Target, a thioesterase superfamily protein from Hirschia: MDNRHSIPNGFVPIVDRGPLVDLLGPFYRYQSKDNTSPKTFGFMPENRHTNNLGFMHGGMISTLLDVFMAQALSEIYDQKLVTLTLKIEFHHVIMIGKWVEAEVTLNKVSDNLTTISATLNSRNRVCASAIGSFKLFKR

Starting binder, a nanobody numbered sequentially along its chain: QVQLQESGGGLVQAGGSLRLSCAASGSSISGLAAGWYRQAPGKQREFVAISYKGKLYYAGSVKGRFTISRDNAKNTVYLQMNSLEPEDTAVYYCNVDRRLRQYWGQGTQVTVSA

A model of the two together, with the target as the first chain:
């Protein structure tokens, strides 16, 4: 149907990540040869992701950050993981049709606990920032 | 383990068509993300098309010209490439994503002459 927004070169849909990602996506990862930090992700907001004011819903922003942080971990560690904490600061609204990029930096705290920071950027500004922690389960 | 074998590459004139095939063995790819990437000399490998649970995704540069399809009975993924341009010249790789592990074929060369 209408697909007038092009995805920047190097971005690939994130697939096989469960029903929430299938429902809300497509979410994108930047394909890199190396598993380096920071990792880059992307998203194109659509009308179905908005709040009553027509901007991207704060809950959707939270979902992007959680999904991208989890994806970044999953690309490095072959382990089950769960979110323990997610603290988000909202700085600017995110608009429909404006490409969103995430930068995700993996930090380490201990063998079974990883701290992650991220920003969401759109229209040449940081729209949201977050710090999260995840528990990794041994197999 | 999934093993992937591409075929169907070759030399074609601009405006022509090619159909790439990727035969998978070792495990069924039914229900898995399967797709095509390409790498031109001196460039990074880039996404071309992915098929996953009935959804089809295309890079902007190939949308409308390329069609990904799959035949689960033959455990095979296809890429129909129409209206080929010299910029499509690259090695094309089949890819399957299984539980966040990437499986790659050896690649097949596609060369589009002016």
């Amino acid at each position: 149907m209408d697909n007038r927004h092009s995805i920047p070169n190097g971005f690939v849909p994130i697939v096989d990540r469960g029903p929430l990602v299938d429902l809300l996506g497509p979410f994108y990862r930047y394909q890199s040869k190396d598993n380096t930090s920071p990792k880059t992700f992307g998203f194109m907001p659509e009308n179905r992701h908005t709040n009553n004011l027509g901007f991207m819903h704060g809950g959707m922003i939270s979902t992007l950050l959680d999904v991208f942080m989890a994806q970044a971990l999953s690309e490095i560690y072959d382990q089950k993981l769960v979110t323990l904490t997610l603290k988000i600061e909202f700085h600017h609204v995110i608009m429909i049709g404006k490409w969103v990029e995430a930068e995700v930096t993996l930090n380490k705290v201990s063998d079974n606990l990883t701290t992650i920071s991220a920003t969401l950027n759109s229209r040449n500004r940081v729209c949201a920032s977050a710090i999260g922690s995840f528990k990794l389960f041994k197999r | 383990q999934v093993q992937l074998q591409e075929s169907g590459g070759g030399l074609v004139q601009a405006g022509g068509s090619l159909r790439l095939s990727c035969a998978a063995s070792g495990s069924s790819i039914s229900g898995l993300a399967a797709g095509w990437y390409r790498q031109a000399p001196g460039k990074q490998r880039e996404f071309v098309a992915i098929s996953y649970k009935g959804k089809l995704y295309y890079a902007g540069s190939v949308k409308g010209r390329f069609t990904i399809s799959r035949d689960n009975a033959k455990n095979t993924v296809y890429l129909q490439m129409n209206s080929l341009e010299p910029e499509d010249t690259a090695v094309y790789y089949c890819n399957v994503d299984r539980r966040l592990r990437q499986y790659w074929g050896q690649g097949t060369q596609v060369t589009v002459s002016a």

All structures here were computed models, and all outcomes were predictions drawn from them rather than measurements.

## Round 1: Tyr57 and Leu100

The binder received isoleucine in place of Tyr57 in CDR2 and glutamate in place of Leu100 in CDR3. Tyr57 had rested against the target's Pro13 and Pro26, and Leu100 against its Arg17 and Ser74.

The variant ranked worse than the starting design, which remained the baseline. It could not be placed reliably on the target, so its contacts were unknown. Losing a ring beside the prolines or adding a charge at position 100 could each have been responsible.

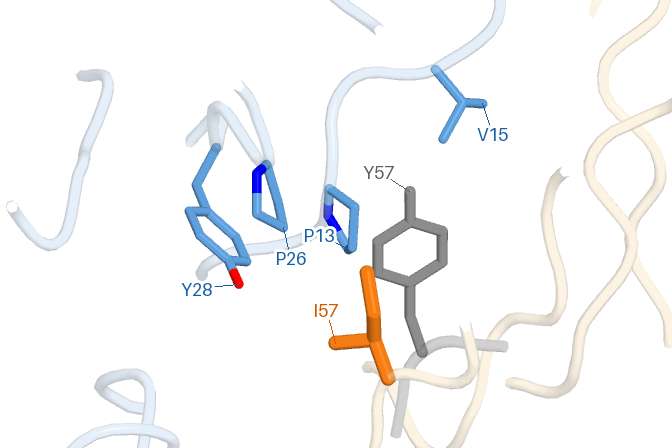
Isoleucine (orange) in place of the binder's Tyr57 (gray), with the target's Pro13, Val15, Pro26 and Tyr28 in blue. Here and below, any dashes link polar atoms that lie close in one sampled model; some don't hold up in repeat predictions, and the text doesn't count them.

## Round 2: Ala33 and Tyr57

This round put glycine in place of Ala33 in CDR1 and phenylalanine in place of Tyr57. Ala33 had contacted the target's Val15, while Tyr57 lay on Pro13 and Pro26.

The pair was predicted to boost binding and became the baseline. Phe57 kept both proline contacts, and Gly33 only grazed Val15. Elsewhere, the binder's Ile50 now met the target's Pro13 and Val15, and framework Tyr37 gained a hydrogen bond to the target's Arg29. Removing a methyl and a hydroxyl may have let the surfaces settle closer, though neither change was tested alone.

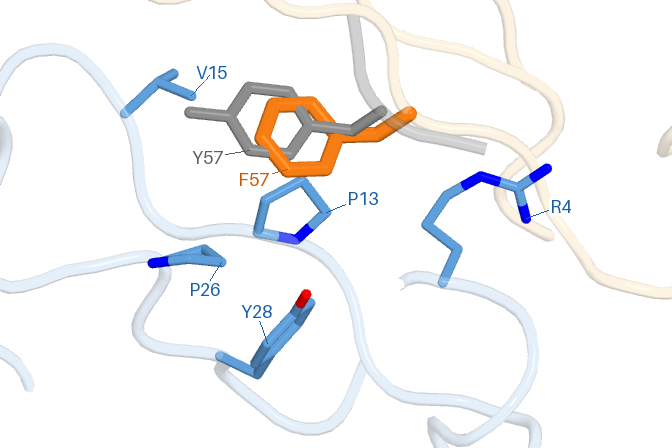
Phenylalanine in place of Tyr57, with the target's Arg4, Pro13, Val15, Pro26 and Tyr28.

## Round 3: Phe57 and Gln102

Alanine in place of Phe57 was combined with tyrosine in place of Gln102 in CDR3. Phe57 had covered the target's Pro13 and Pro26, whereas Gln102 had only brushed its Arg29.

This design ranked far worse than the baseline, and no dependable complex emerged. Alanine's methyl could hardly replace a ring against the prolines, which was a plausible cause, but the bulkier residue at 102 may have contributed.

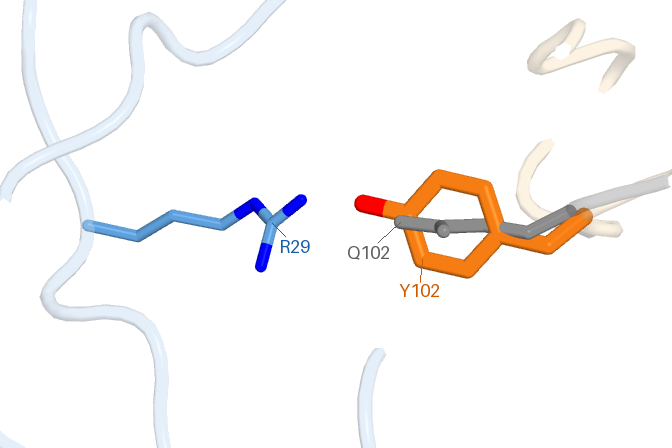
Tyrosine in place of Gln102 near the target's Arg29, with the variant laid onto the baseline's pose.

## Round 4: Phe57 and Arg101

The changes were leucine in place of Phe57, the partner of the target's two prolines, and threonine in place of Arg101, a CDR3 residue that had formed a salt bridge with the target's Asp78.

Together they were predicted to diminish binding sharply. The binder's position on the target was uncertain. Leucine lacks a flat aromatic face and threonine lacks a positive charge, so either patch of the interface could have suffered.

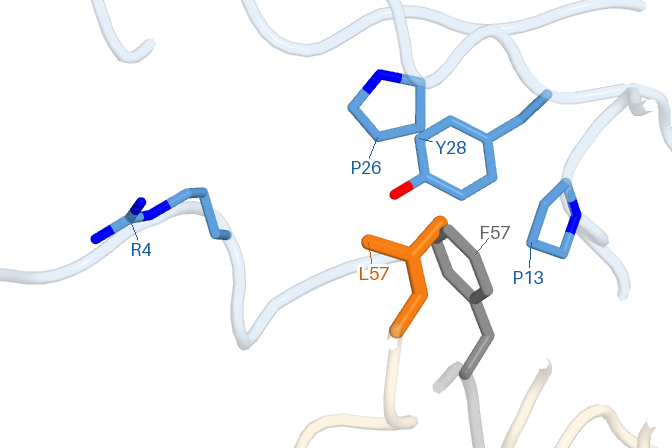
Leucine in place of Phe57, with the target's Arg4, Pro13, Pro26 and Tyr28.

## Round 5: Tyr52 and Arg98

Threonine went in place of Tyr52 in CDR2, and phenylalanine in place of Arg98 in CDR3. Tyr52 had nestled against the target's Val15, Asp16 and Asp22, hydrogen bonding to Asp22 and to the Asp16 backbone. Arg98 had scarcely reached Asp16.

The combination was predicted to be very harmful and gave no trustworthy binding mode. Threonine has a hydroxyl but was probably too short to reach tyrosine's partners. The effect of Phe98 could not be separated out.

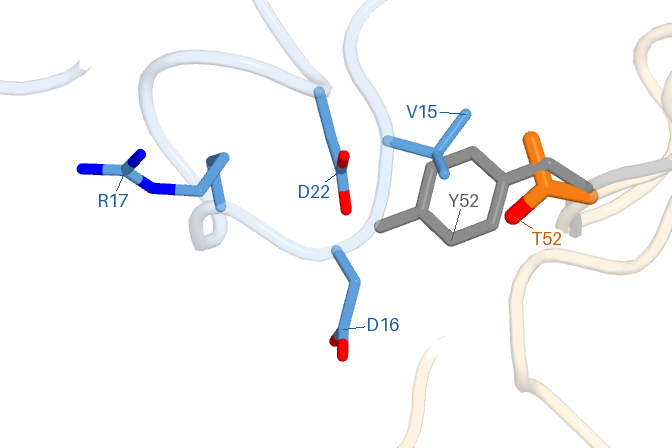
Threonine in place of Tyr52, overlaid on the baseline's pose, with the target's Val15, Asp16, Arg17 and Asp22.

## Round 6: Tyr52

Methionine in place of Tyr52 was the only change, at the site that had joined the target's Val15, Asp16 and Asp22.

It ranked far worse, and the model left the binder's placement unresolved. Replacing this tyrosine was thus enough to cause a large drop. A flexible hydrophobic chain apparently could not stand in for a rigid ring with a polar tip.

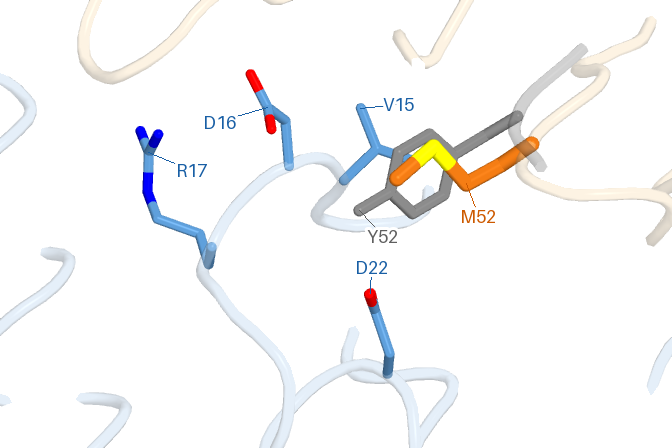
Methionine in place of Tyr52, with the target's Val15, Asp16, Arg17 and Asp22.

## Round 7: Ala59 and Arg101

This variant carried phenylalanine in place of Ala59 in CDR2 and tryptophan in place of Arg101. Ala59 had made no consistent contact with the target, while Arg101 had paired with the target's Asp78.

These changes were predicted to diminish binding greatly, with no reliable structure to inspect. As in round 4, losing the charge opposite Asp78 was a possible cause, but again a second change clouded the reading.

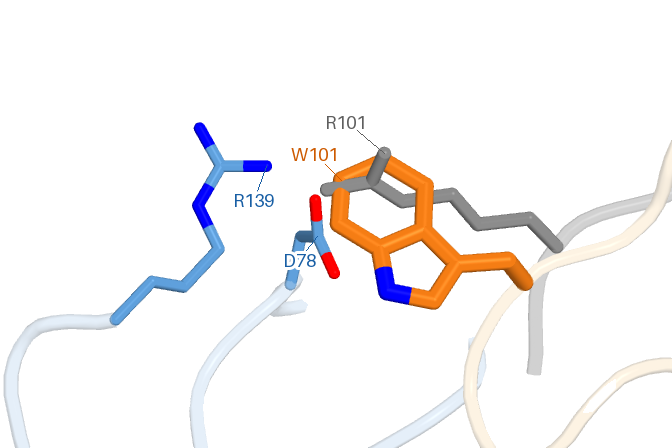
Tryptophan in place of Arg101, with the target's Asp78 and Arg139.

## Round 8: Lys53 and Arg98

Asparagine in place of Lys53 in CDR2 came with lysine in place of Arg98. Lys53 had made a salt bridge to the target's Asp22, and Arg98 had lightly touched its Asp16.

The design ranked worse and was set aside. Asn53 made only glancing contact with Asp22, and Lys98 stayed as marginal at Asp16 as arginine had been. The lost salt bridge offered a likely explanation, although the two changes were not separated.

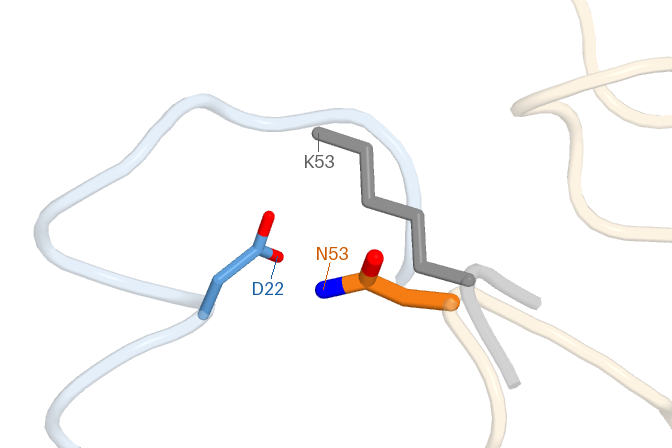
Asparagine in place of Lys53, with the target's Asp22.

## Round 9: Tyr52 and Tyr58

Both changes fell in CDR2: valine in place of Tyr52 and glutamine in place of Tyr58. Tyr52 had engaged the target's Val15, Asp16 and Asp22, whereas Tyr58 had no lasting contact across the interface.

The variant ranked far worse, and its docking was too uncertain to interpret. Valine offers neither a ring nor side-chain hydrogen bonding, which fitted the earlier results at 52, though an indirect effect of Gln58 remained possible.

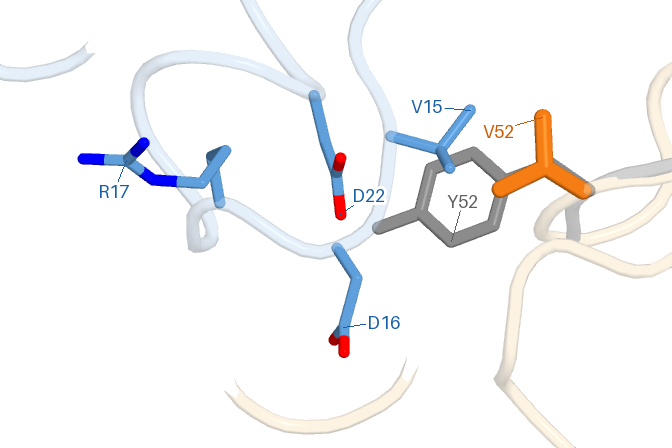
Valine in place of Tyr52, superimposed on the baseline's pose, with the target's Val15, Asp16, Arg17 and Asp22.

## Round 10: Asp97

Glutamate was put in place of Asp97 in CDR3. The aspartate had touched the target's Val15 and sat close to its Asp16, another negative charge.

The change was predicted to be helpful and joined the baseline. Glu97 kept the Val15 contact, formed a salt bridge with the target's Arg29 and no longer crowded Asp16. The extra methylene seemed to carry the same charge from a repulsive neighbor to an attractive one.

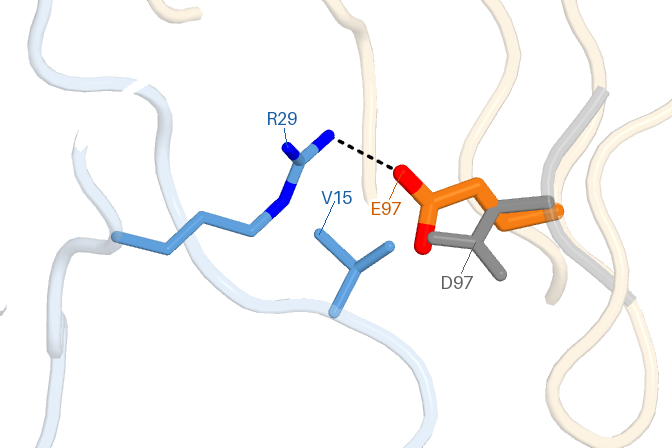
Glutamate in place of Asp97, with the target's Val15 and Arg29.

## Round 11: Phe57

Leucine in place of Phe57 was now tried alone, removing the ring that had lain on the target's Pro13 and Pro26.

Against the updated baseline it ranked far worse, without a credible bound arrangement. Hydrophobicity alone appeared insufficient here. Aromatic faces often stack well on proline rings, and a branched aliphatic chain imitates that poorly.

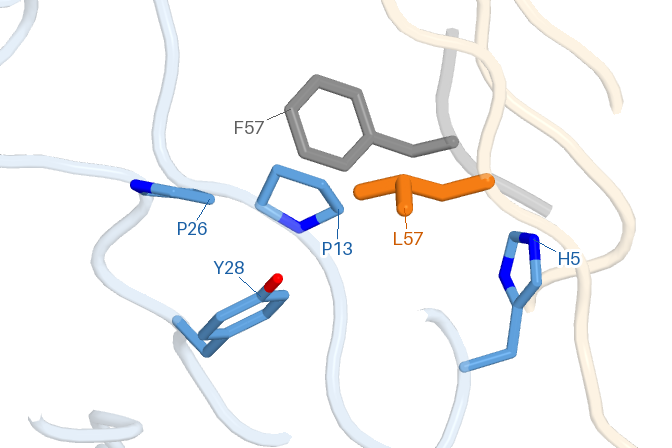
Leucine in place of Phe57, with the target's His5, Pro13, Pro26 and Tyr28.

## Round 12: Tyr52

The binder took tryptophan in place of Tyr52, which had contacted the target's Val15 and hydrogen bonded to its Asp22 and the backbone of its Asp16.

This was predicted to diminish binding. Trp52 still touched all three residues and bonded to Asp22, but the backbone hydrogen bond was gone. The binder's Glu97 also lost its Val15 contact and its salt bridge to the target's Arg29. The larger ring seemed to preserve the general fit while disturbing nearby interactions.

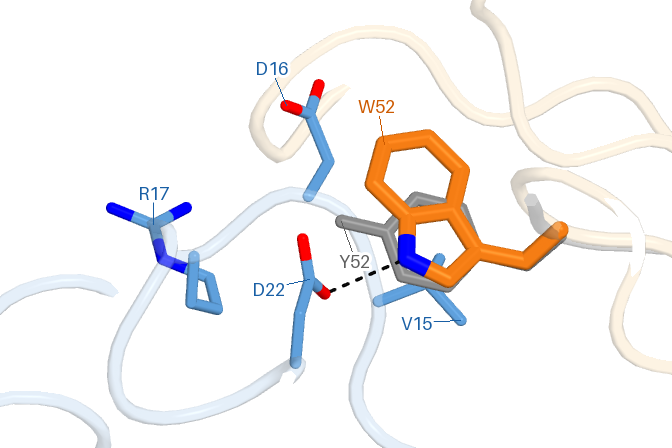
Tryptophan in place of Tyr52, with the target's Val15, Asp16, Arg17 and Asp22.

## Round 13: Gly33 and Arg98

Lysine went in place of both Gly33 and Arg98. These had made only faint contact with the target's Val15 and Asp16, respectively.

The pair was predicted to be very harmful, and the complex was poorly defined. Lys98 had been compatible with a defined complex in round 8, so suspicion fell on burying a long, charged chain at 33 beside Val15. That remained an inference.

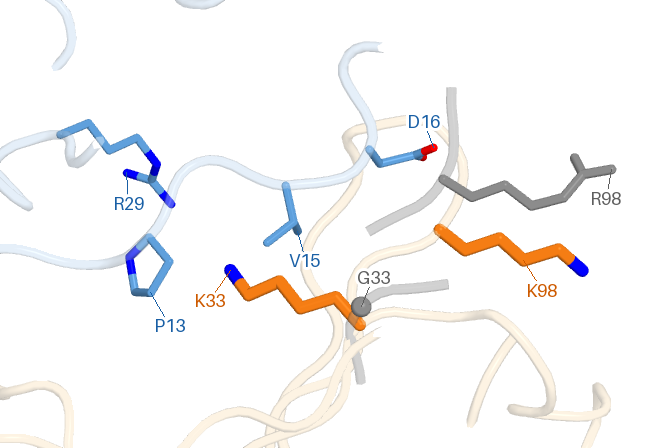
Lysines in place of Gly33 and Arg98, with the target's Pro13, Val15, Asp16 and Arg29.

## Round 14: Tyr52 and Arg99

Isoleucine in place of Tyr52 was paired with valine in place of Arg99 in CDR3. Tyr52 had spanned the target's Val15, Asp16 and Asp22, and the backbone of Arg99 had hydrogen bonded to Asp16.

The result ranked far worse and yielded no contacts that could be trusted. It matched the other nonaromatic replacements at 52, although the branched valine might also have restricted the CDR3 backbone.

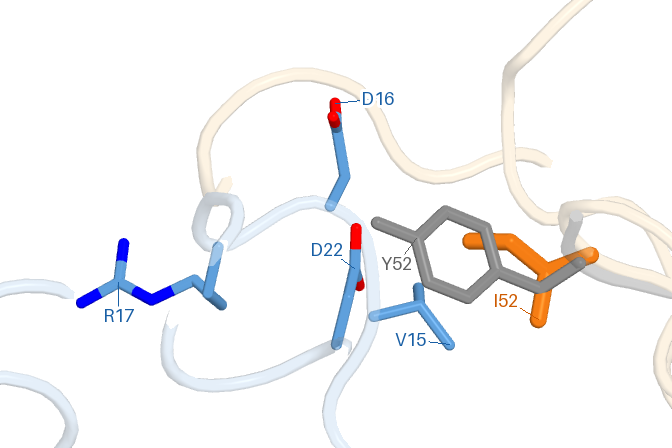
Isoleucine in place of Tyr52, with the target's Val15, Asp16, Arg17 and Asp22.

## Round 15: Tyr52

Phenylalanine in place of Tyr52 removed just the hydroxyl from the residue that had bonded to the target's Asp22 and Asp16 backbone.

The change was predicted to be harmful. Phe52 stayed against the target's Val15 and Asp16 but lost the hydrogen bonds and the Asp22 contact. The binder's Lys55 gained a hydrogen bond to the Asp22 backbone, yet its Ile50 left the target's Pro13 and Val15, and its Glu97 lost the bridge to Arg29. The hydroxyl probably helped align the wider interface.

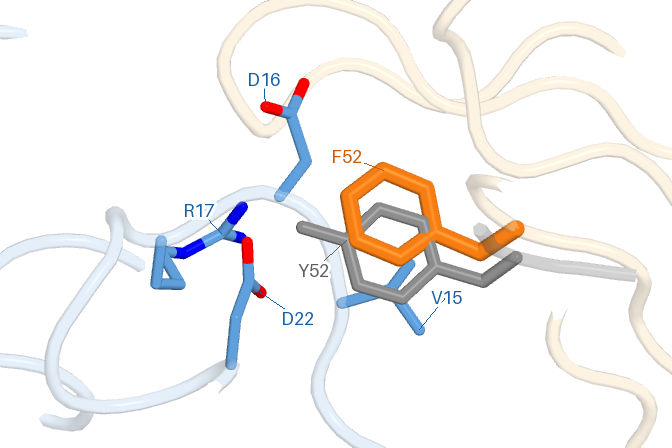
Phenylalanine in place of Tyr52, with the target's Val15, Asp16, Arg17 and Asp22.

## Round 16: Arg99 and Leu100

CDR3 received glycine in place of Arg99 and isoleucine in place of Leu100. In the baseline, Arg99 had bonded through its backbone to the target's Asp16, and Leu100 had leaned on the target's Arg17.

This design ranked better and became the baseline. The Gly99 backbone hydrogen bonded to both Asp16 and Arg17, while Ile100 touched Arg17 and the target's helical Ser74 and Glu75. Glycine's flexibility may have let the loop lie closer, and isoleucine's shape may have suited the helix, but their separate shares were unknown.

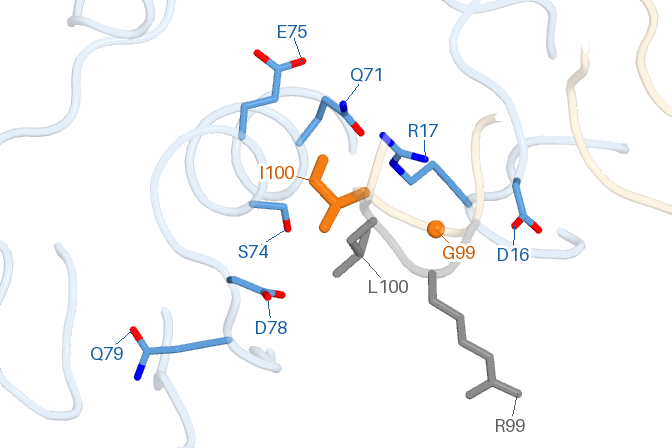
Glycine in place of Arg99 and isoleucine in place of Leu100, with target residues including Asp16, Arg17, Ser74 and Glu75.

## Round 17: Phe57

Isoleucine was tested in place of Phe57, which had continued to sit on the target's Pro13 and Pro26.

It ranked far worse, leaving the baseline unchanged. Ile57 still touched both prolines, but the binder's Tyr37 lost its hydrogen bond to the target's Arg29. The contacts only partly explained so large a drop. As with leucine, the missing aromatic face was a likely factor.

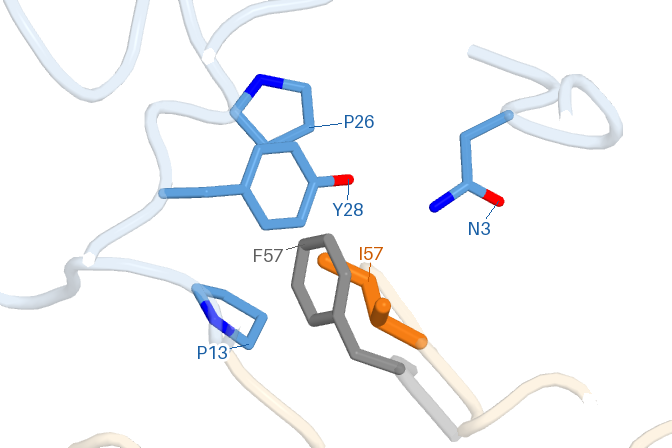
Isoleucine in place of Phe57, with the target's Asn3, Pro13, Pro26 and Tyr28.

## The resulting design

The best design overall came from round 16: QVQLQESGGGLVQAGGSLRLSCAASGSSISGLGAGWYRQAPGKQREFVAISYKGKLFYAGSVKGRFTISRDNAKNTVYLQMNSLEPEDTAVYYCNVERGIRQYWGQGTQVTVSA

It carried Gly33, Phe57, Glu97, Gly99 and Ile100 and ranked far better than the start. Confidence in its predicted interface was moderate.

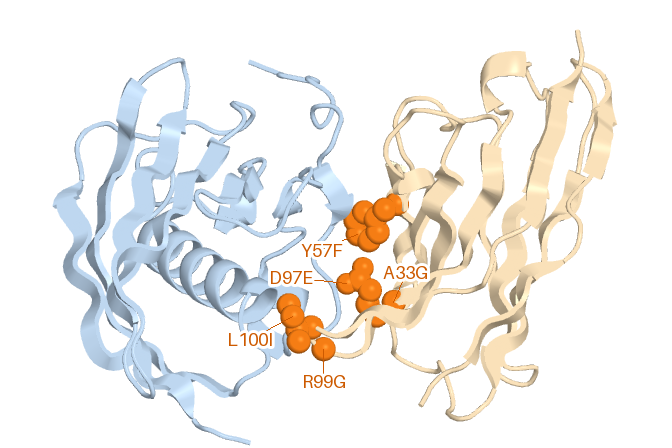
The whole final complex, with the target pale blue, the binder pale orange and the side chains that differ from the start as orange spheres.

## What the predictions favored

The predictions favored two aromatic anchors in the binder's CDR2. Position 52 did best with tyrosine, its ring against the target's Val15 and Asp16 and its hydroxyl available to Asp22 and the Asp16 backbone. Position 57 called for a ring over the target's Pro13 and Pro26, with phenylalanine in the best design. The binder's Ile50 and framework Tyr37, Gln44, Arg45 and Phe47 added contacts but were never varied.

Complementary charges surrounded these anchors: the binder's Glu97 faced the target's Arg29, its Lys53 faced Asp22, and its Arg101 faced Asp78. Glycine at 33 and 99 and a hydrophobic isoleucine at 100 were also favored. Of these preferences, only glutamate at 97 rested on an isolated change.

The predictions argued most strongly against nonaromatic side chains at 52 or 57, and also against enlarging Tyr52 or removing its hydroxyl. More tentatively, they disfavored a long charged residue at 33, an acid at 100 and loss of the positive charge at 53 or 101.